# An antibody Fv against ubiquitin-related modifier 1

The starting design is an antibody Fv that sits with both variable domains, VH and VL, against ubiquitin-related modifier 1, with the target's C-terminal tail between them. All structures and effects on binding described here are computed predictions, plausible but unmeasured.

Target sequence: MSDAAKGAAGPTIPITIEFTGGLELLFGNERKHKVSLPASMEDGNPTNIAYLLPYLVDNLMQDQRKEMFIMEDNVRPGILVLINDADWELEGEEKYELQAGDNIVFVSTLHGG

Starting design: VH: DVQLQESGPSLVKPSQTLSLTCSVTGDSVRIDLWSWIRKFPGNRLEYMGYVLNSGVTYYNPSLKSRISITRDTSKNQYYLDLNSVTTEDTATYYCANPNKNYWGQGTLVTVSA VL: DIVLTQSPATLSVTPGNSVSLSCRASQSIGGLLHWYQQKSHESPRLLIKAASERVSGIPSRFSGSGSGTDFTLSINSVETEDFGMYFCQQSFQKLATFGGGTKLEIK

In silico complex, binder last:
Amino acid sequence: MSDAAKGAAGPTIPITIEFTGGLELLFGNERKHKVSLPASMEDGNPTNIAYLLPYLVDNLMQDQRKEMFIMEDNVRPGILVLINDADWELEGEEKYELQAGDNIVFVSTLHGG
Amino acid sequence: DVQLQESGPSLVKPSQTLSLTCSVTGDSVRIDLWSWIRKFPGNRLEYMGYVLNSGVTYYNPSLKSRISITRDTSKNQYYLDLNSVTTEDTATYYCANPNKNYWGQGTLVTVSA
Amino acid sequence: DIVLTQSPATLSVTPGNSVSLSCRASQSIGGLLHWYQQKSHESPRLLIKAASERVSGIPSRFSGSGSGTDFTLSINSVETEDFGMYFCQQSFQKLATFGGGTKLEIK
Repeated sequence: MSDAAKGAAGPTIPITIEFTGGLELLFGNERKHKVSLPASMEDGNPTNIAYLLPYLVDNLMQDQRKEMFIMEDNVRPGILVLINDADWELEGEEKYELQAGDNIVFVSTLHGG
Repeated sequence: DVQLQESGPSLVKPSQTLSLTCSVTGDSVRIDLWSWIRKFPGNRLEYMGYVLNSGVTYYNPSLKSRISITRDTSKNQYYLDLNSVTTEDTATYYCANPNKNYWGQGTLVTVSA
Repeated sequence: DIVLTQSPATLSVTPGNSVSLSCRASQSIGGLLHWYQQKSHESPRLLIKAASERVSGIPSRFSGSGSGTDFTLSINSVETEDFGMYFCQQSFQKLATFGGGTKLEIK
């Protein structure tokens, strides 16, 4: 039985986001975040990391200096991205299609107090 | 309080492996990112690499295949192995978590015949 | 690699006077430039993070400014405990690099 009356949300995928190396300071000093994303983007394509990046800035990031995380619609060059412990370069980088249960880790050596 | 303490030999011969231990008290090496940094004669600092909470490492490209950073979470320690040393590797070696401003007091390692 | 050039190499100052230390990056690093102090026989100590954010416990006479390629550490009314080495460090790339340092010494 469809539950269309509860809202406009289609299928979602739960994923875990981790920030470490000091990057967590941009996100309320919390390392691990569990989020549910739409399974498809507005254009109908499967949700990927390119969708995730602005989502994190708009919904989780508390620091106003966006360039410490995103530059030119992608992660800052110094950020290491791990998809389930594998370097995202092996998985297609920002075009990687998110799967339920994915663990996405962002690493940068940012100094915090 | 958090303390980091380097231990290992103060003298290593050329072509051997330099092996150092960092013992951490007051915080867990299972969390965050843990680094080795060295200071050459003449006050030049070099970031050597780090190990993440997941065990994933990132190394300075100039050290290529000579460097290995590992950890033992049961002992709350992490390690530096630098292979095939030359006199150019003479330096004071620090273990550190710079993000949290944690530094060991440094250990001078001299590479000499 | 991003090269950080610090100037001057040595700065002599009488306590009570103010100084500025320069760090220039070979390419833009935004605001991802950090300042350390290292006194004789001590470990480095972080003073300023992200160009201008003073670390908790660092005296207010220390301040940082700049973005892009040109950065400055200012010390108003230098005290005798301030003498030592000062290093800048960038975290814009995956692996950090440091400047060559500025030695602050008594005049």

Numbering is sequential along each chain. Binder residues carry a VH or VL prefix, and residues without one belong to the target.

VH Y50, VH L52 and VH V56 cover a hydrophobic patch on the target's strands around L82 and V107. VL F92 lies against M71, R76 and P77, and its backbone hydrogen bonds to R76 and G78. Nearby, VL L32 meets M68 and R76, while VL E53 forms a salt bridge with R65. In the tail, H111 rests against VL H34, VL L46 and VL K49.

## CDR-H2 and the CDR3 loops

Judged against the starting design, the VH N53T + VL F92V mutant has a far looser predicted hold on the target. VH N53 only grazes E18 and T20, whereas VL F92 is extensively engaged, so losing the aromatic ring is the likelier cause. The mutant cannot be placed reliably on the target, which leaves its contacts unknown.

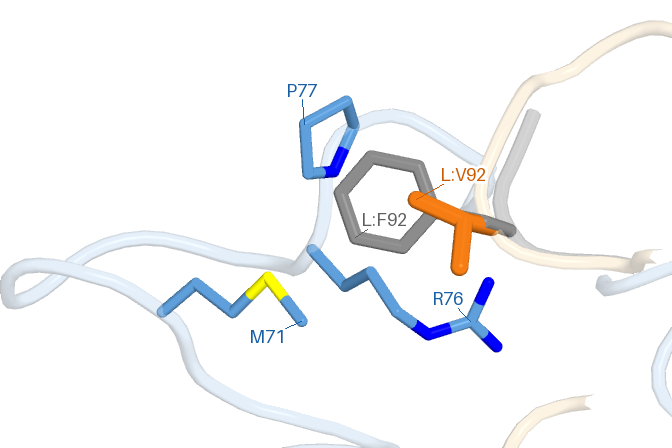
VL F92V beside target M71, R76 and P77, with the old side chain gray, the new one orange and target residues blue. These views use one predicted model apiece and draw its polar contacts as dashes; the text goes by what most predictions agree on, which may be fewer bonds.

Also built from the starting design, VH L52I + VH N101D is predicted to be the stronger binder. It becomes the incumbent, the best design so far and the basis for further mutation. Isoleucine contacts V107 just as leucine does, and neither residue at VH 101 steadily touches the target. The contacts do not explain the gain.

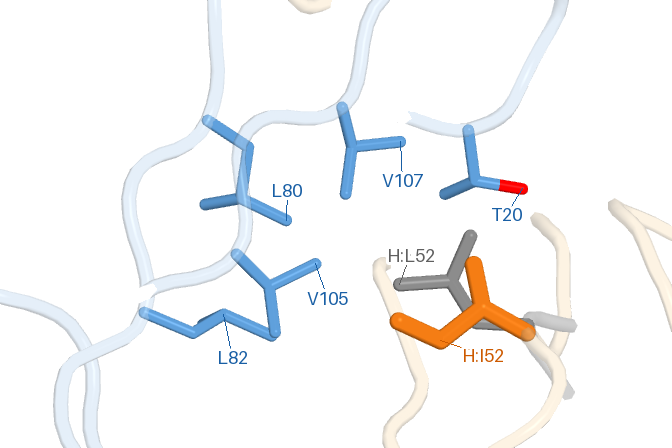
VH L52I among target T20, L80, L82, V105 and V107.

VH P98L + VL A96L shows improved binding in the model and becomes the incumbent. VH 98 trades a backbone hydrogen bond to H111 for packing against T109, and VL 96, previously out of contact, also reaches T109. New hydrogen bonds join VH N99 to G113 and VL H34 to H111, although VL S91 loses its bond to T109 and VL K94 its salt bridge with E89. The two leucines may help by filling space around the base of the tail.

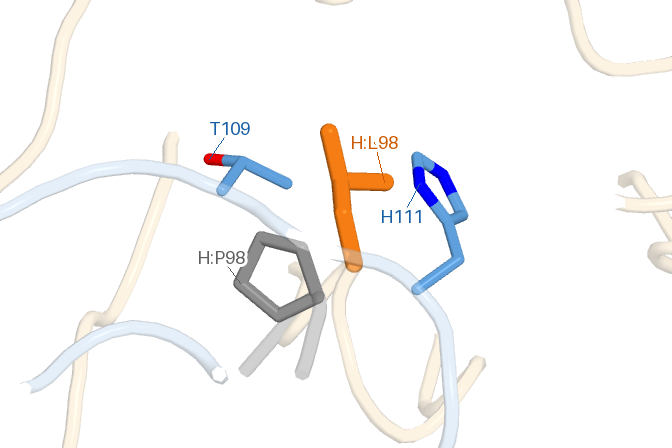
VH P98L with target T109 and H111.

If VH N99D + VL K94R is introduced, binding is expected to weaken. The arginine forms salt bridges with D87 and E89 but gives up the lysine's contact with L80. The aspartate gains contacts with H111 while losing G22 and G113, and the bond from VL H34 to H111 disappears. The new charge pairs apparently fail to repay these losses.

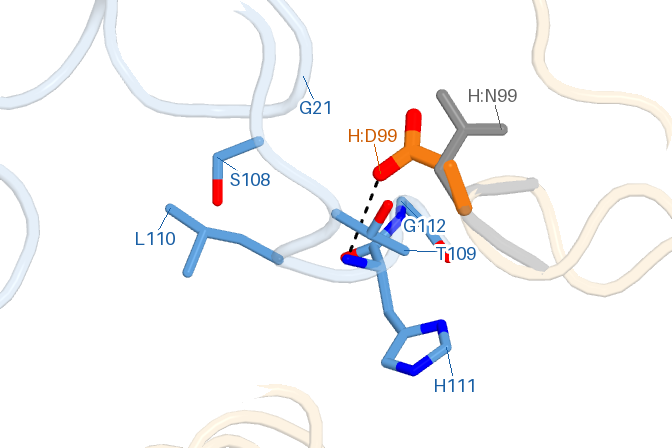
VH N99D near target G21 and S108 to G112, with the old binder laid onto the new pose.

Relative to the incumbent, VL F92I + VL L96N has a much looser modelled grip. Isoleucine still reaches M71 and R76, but the P77 contact and the backbone hydrogen bond to R76 are gone. The polar asparagine only brushes T109, where leucine packs. Both mutations reduce nonpolar contact, and either could be responsible.

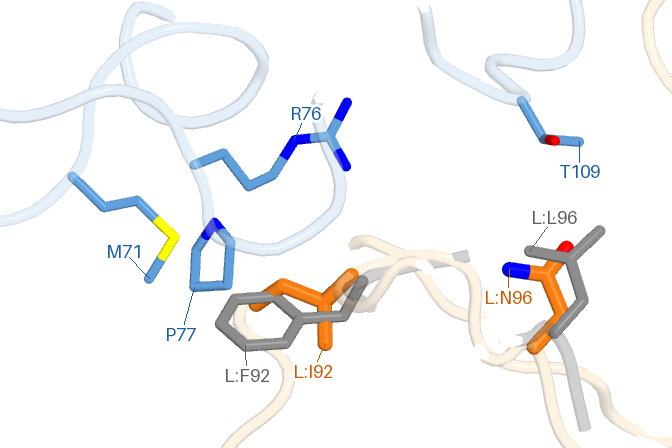
VL F92I + VL L96N with target M71, R76, P77 and T109.

Made from the incumbent, VH I52V + VH V56M is the weaker binder by prediction. Valine, one carbon smaller than isoleucine, scarcely reaches V107, and VH Y50 loses that residue too. Methionine adds L80 to the existing L82 contact, and VH L33 picks up V107. These gains seem not to offset the smaller side chain at VH 52 and the rearranged hydrogen bonds along the tail.

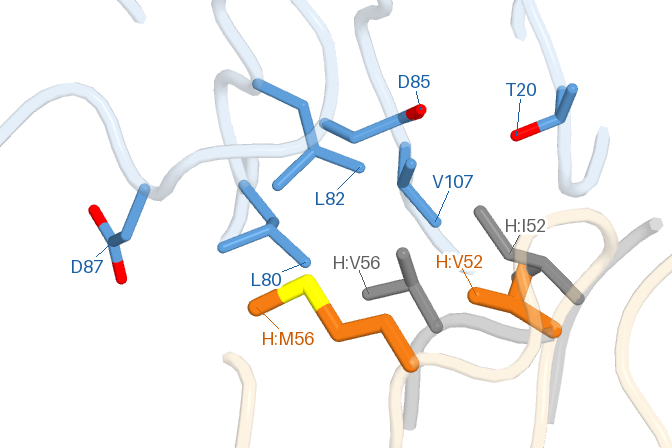
VH I52V + VH V56M facing target L80, L82, V107 and their neighbors.

## CDR-L1 and the contacts around the target's tail

VH S54P + VL G31L shows improved predicted binding, and both mutations pass into the incumbent. Glycine at VL 31 makes no steady contact, whereas leucine lies against R65 and M68. The proline gives up the serine's faint touch on D85. Elsewhere, VH Y50 shifts from V107 to L80, VH I52 gains L80, and VH L33 moves from G21 to V107. The added nonpolar contact at VL 31 is a plausible cause, though proline may also stiffen CDR-H2.

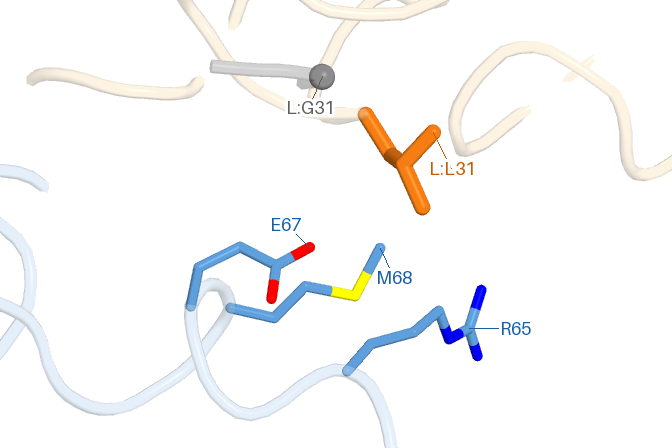
VL G31L beside target R65, E67 and M68.

With VH L98M + VL K94L, binding is expected to weaken. In this incumbent, VH L98 makes a backbone hydrogen bond to H111, which methionine preserves. VL K94 again pairs with E89 and also touches G78 and L80, but leucine keeps only G78. The lysine's combination of a long aliphatic stem and a charged tip is probably what is missed.

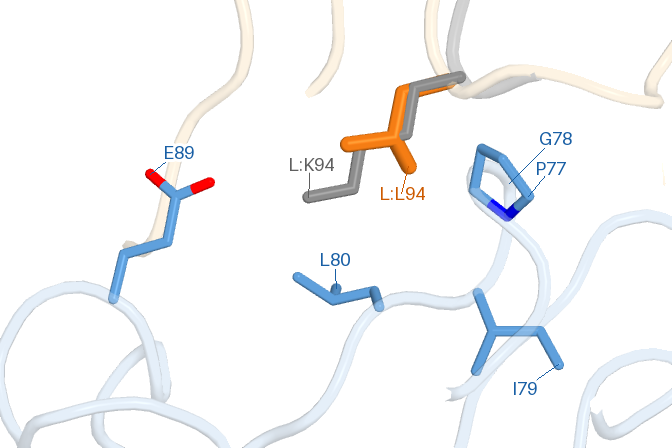
VL K94L with target P77 to L80 and E89.

Compared with the incumbent, VH L98D + VL F92V has a far looser computed hold. Valine at VL 92, like isoleucine earlier, loses P77 and the hydrogen bond to R76, and CDR-L1 sheds some packing on M68 and L110. Aspartate keeps the backbone bond to H111, though placing a charge where leucine sat may carry a desolvation cost.

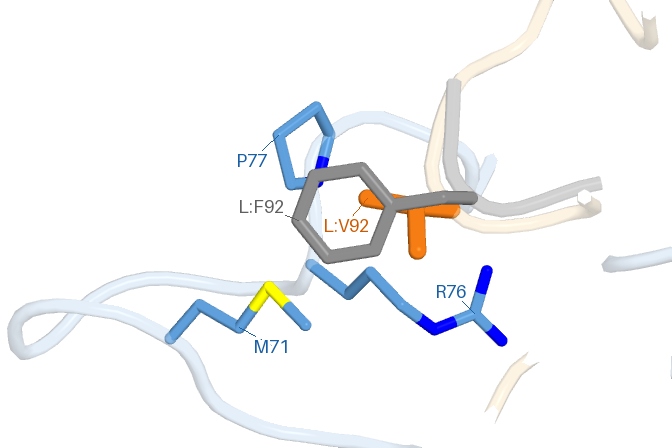
VL F92V against target M71, R76 and P77.

The VH I52P + VL L32I mutant is modelled as a weaker binder than the incumbent. Proline loses both L80 and V107. Isoleucine at VL 32 retains the leucine's partners, M68, R76 and L110, although neighboring VL L31 slips off M68. Uncovering the strand patch appears to be the larger loss.

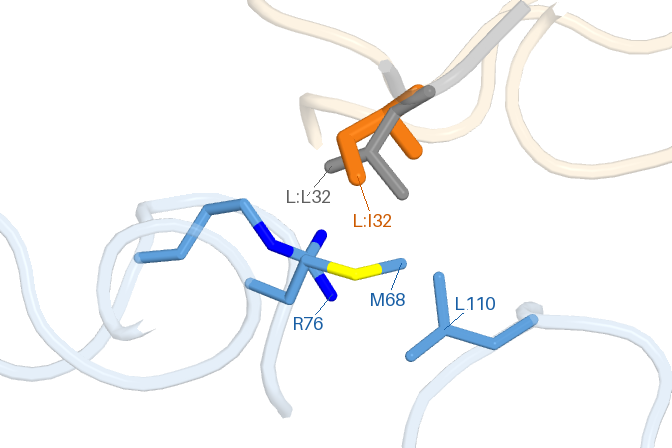
VL L32I with target M68, R76 and L110.

VL S91D + VL K94Y shows greatly reduced binding in the model. The small serine packs against T109 and hydrogen bonds to its backbone, and aspartate does neither. Tyrosine adds packing and a hydrogen bond at I79 but cannot replace the salt bridge with E89. The pair also makes CDR-L3 more negative near that acidic residue, which may add to the penalty.

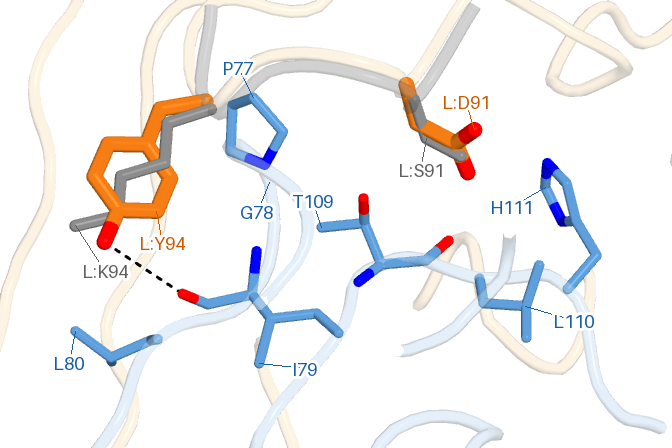
VL S91D + VL K94Y with target P77 to L80 and T109 to H111.

If VL K94Y + VL L96F is introduced, predicted binding falls sharply. Here tyrosine touches only G78, losing both L80 and E89. Phenylalanine packs against T109, which VL L96 only grazes in this incumbent, but VH N99 loses its hydrogen bonds to L110 and H111. The bulky ring may be disturbing the way the tail sits.

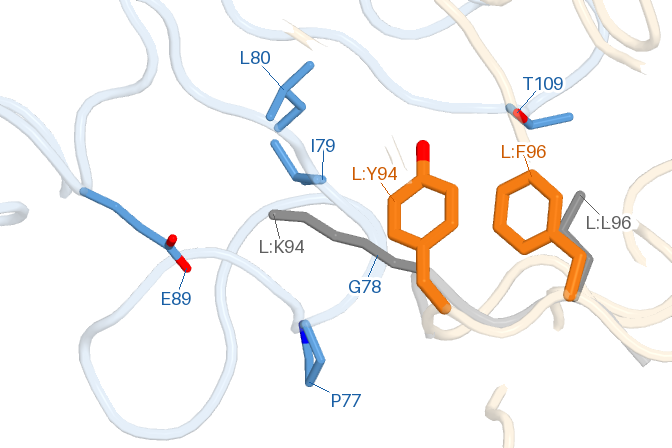
VL K94Y + VL L96F with target P77 to L80, E89 and T109.

## CDR-H1 and the surrounding loops

Judged against the incumbent, VH L33Q + VH N53I has a looser predicted hold. Glutamine keeps the V107 contact and adds a hydrogen bond to T109, while isoleucine reaches D85 from a previously unengaged position. These added contacts do not explain the decline. One possibility is mismatched chemistry, with an amide beside a valine and a hydrocarbon beside a carboxylate.

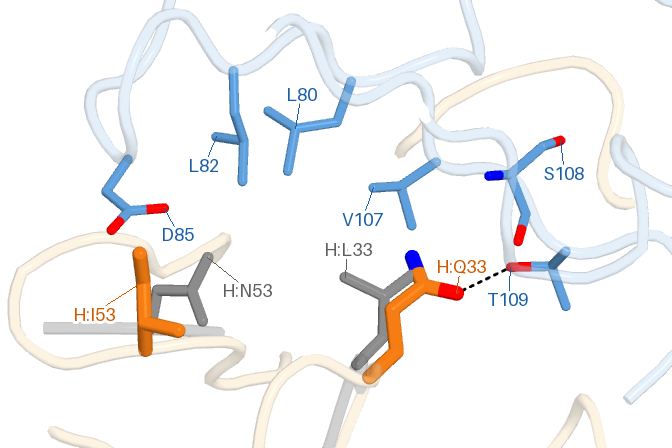
VH L33Q + VH N53I near target D85, V107, T109 and their neighbors.

Derived from the same incumbent, VH N99G + VL L32A is predicted to be a much weaker binder. VH N99 contacts G21 and T109 and hydrogen bonds to the backbone of S108, L110 and H111, whereas glycine merely skims the tail. Alanine is too short to keep M68, R76 or L110, and VL L31 loses its contacts as well. Two anchoring regions go together, so their shares cannot be separated.

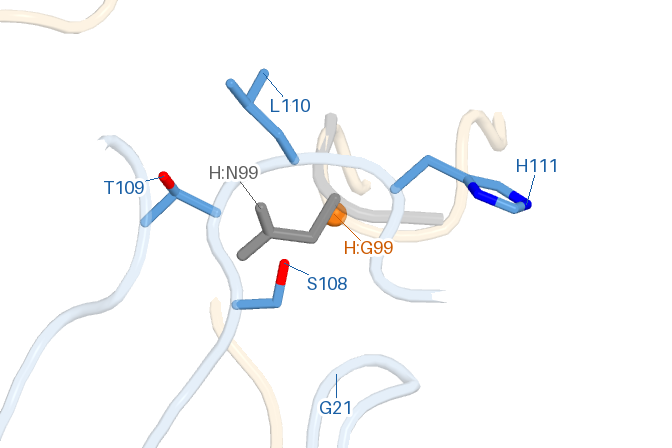
VH N99G near target G21 and S108 to H111, with the old binder laid onto the new pose.

VH L33D + VL F92W shows reduced computed binding. Aspartate abandons the leucine's contact with V107 and only brushes S108 and T109. Tryptophan loses P77 but keeps M71, R76 and both backbone hydrogen bonds. That may be why this decline is smaller than those involving valine or isoleucine at VL 92, although the accompanying mutations differ.

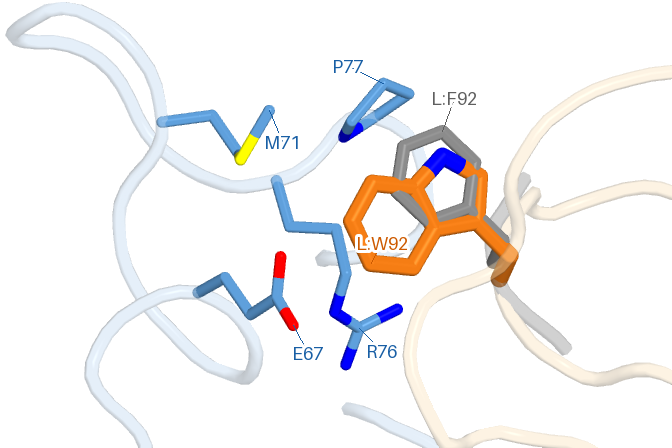
VL F92W with target E67, M71, R76 and P77.

## The whole interface

The best design carries VH L52I + VH S54P + VH P98L + VH N101D and VL G31L + VL A96L. It is predicted to bind far better than the starting design, and its interface is modelled with confidence.

Final design: VH: DVQLQESGPSLVKPSQTLSLTCSVTGDSVRIDLWSWIRKFPGNRLEYMGYVINPGVTYYNPSLKSRISITRDTSKNQYYLDLNSVTTEDTATYYCANLNKDYWGQGTLVTVSA VL: DIVLTQSPATLSVTPGNSVSLSCRASQSIGLLLHWYQQKSHESPRLLIKAASERVSGIPSRFSGSGSGTDFTLSINSVETEDFGMYFCQQSFQKLLTFGGGTKLEIK

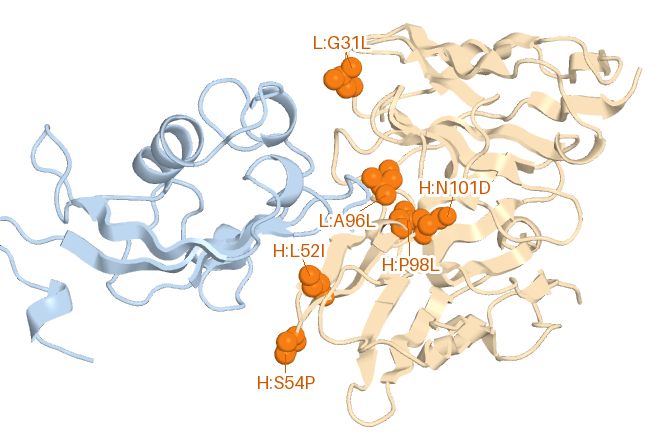
The final complex, with the target pale blue, the binder pale orange and side chains that differ from the start as orange spheres.

Because every mutant pairs two mutations, preferences at single positions are inferences. The predictions favor hydrophobic cover for the target's L80, L82 and V107, supplied by VH L33, VH Y50, VH I52 and VH V56. On the face that includes M68, R76 and P77, they favor leucines at VL 31 and VL 32 and phenylalanine at VL 92. Along the tail, they favor neutral side chains that hydrogen bond to the target backbone, VH N99 and VL S91, with leucines nearby at VH 98 and VL 96. Lysine at VL 94 serves both L80 and E89, while the unvaried VL E53 pairs with R65.

The predictions disfavor valine or isoleucine at VL 92, valine or proline at VH 52, truncation of VH N99 and VL L32, and every tested replacement of VL K94, even arginine. They also disfavor aspartate near the tail, at VH 33, VH 98, VH 99 or VL 91, and extra contacts bought at the expense of the packing and hydrogen bonds at these central positions.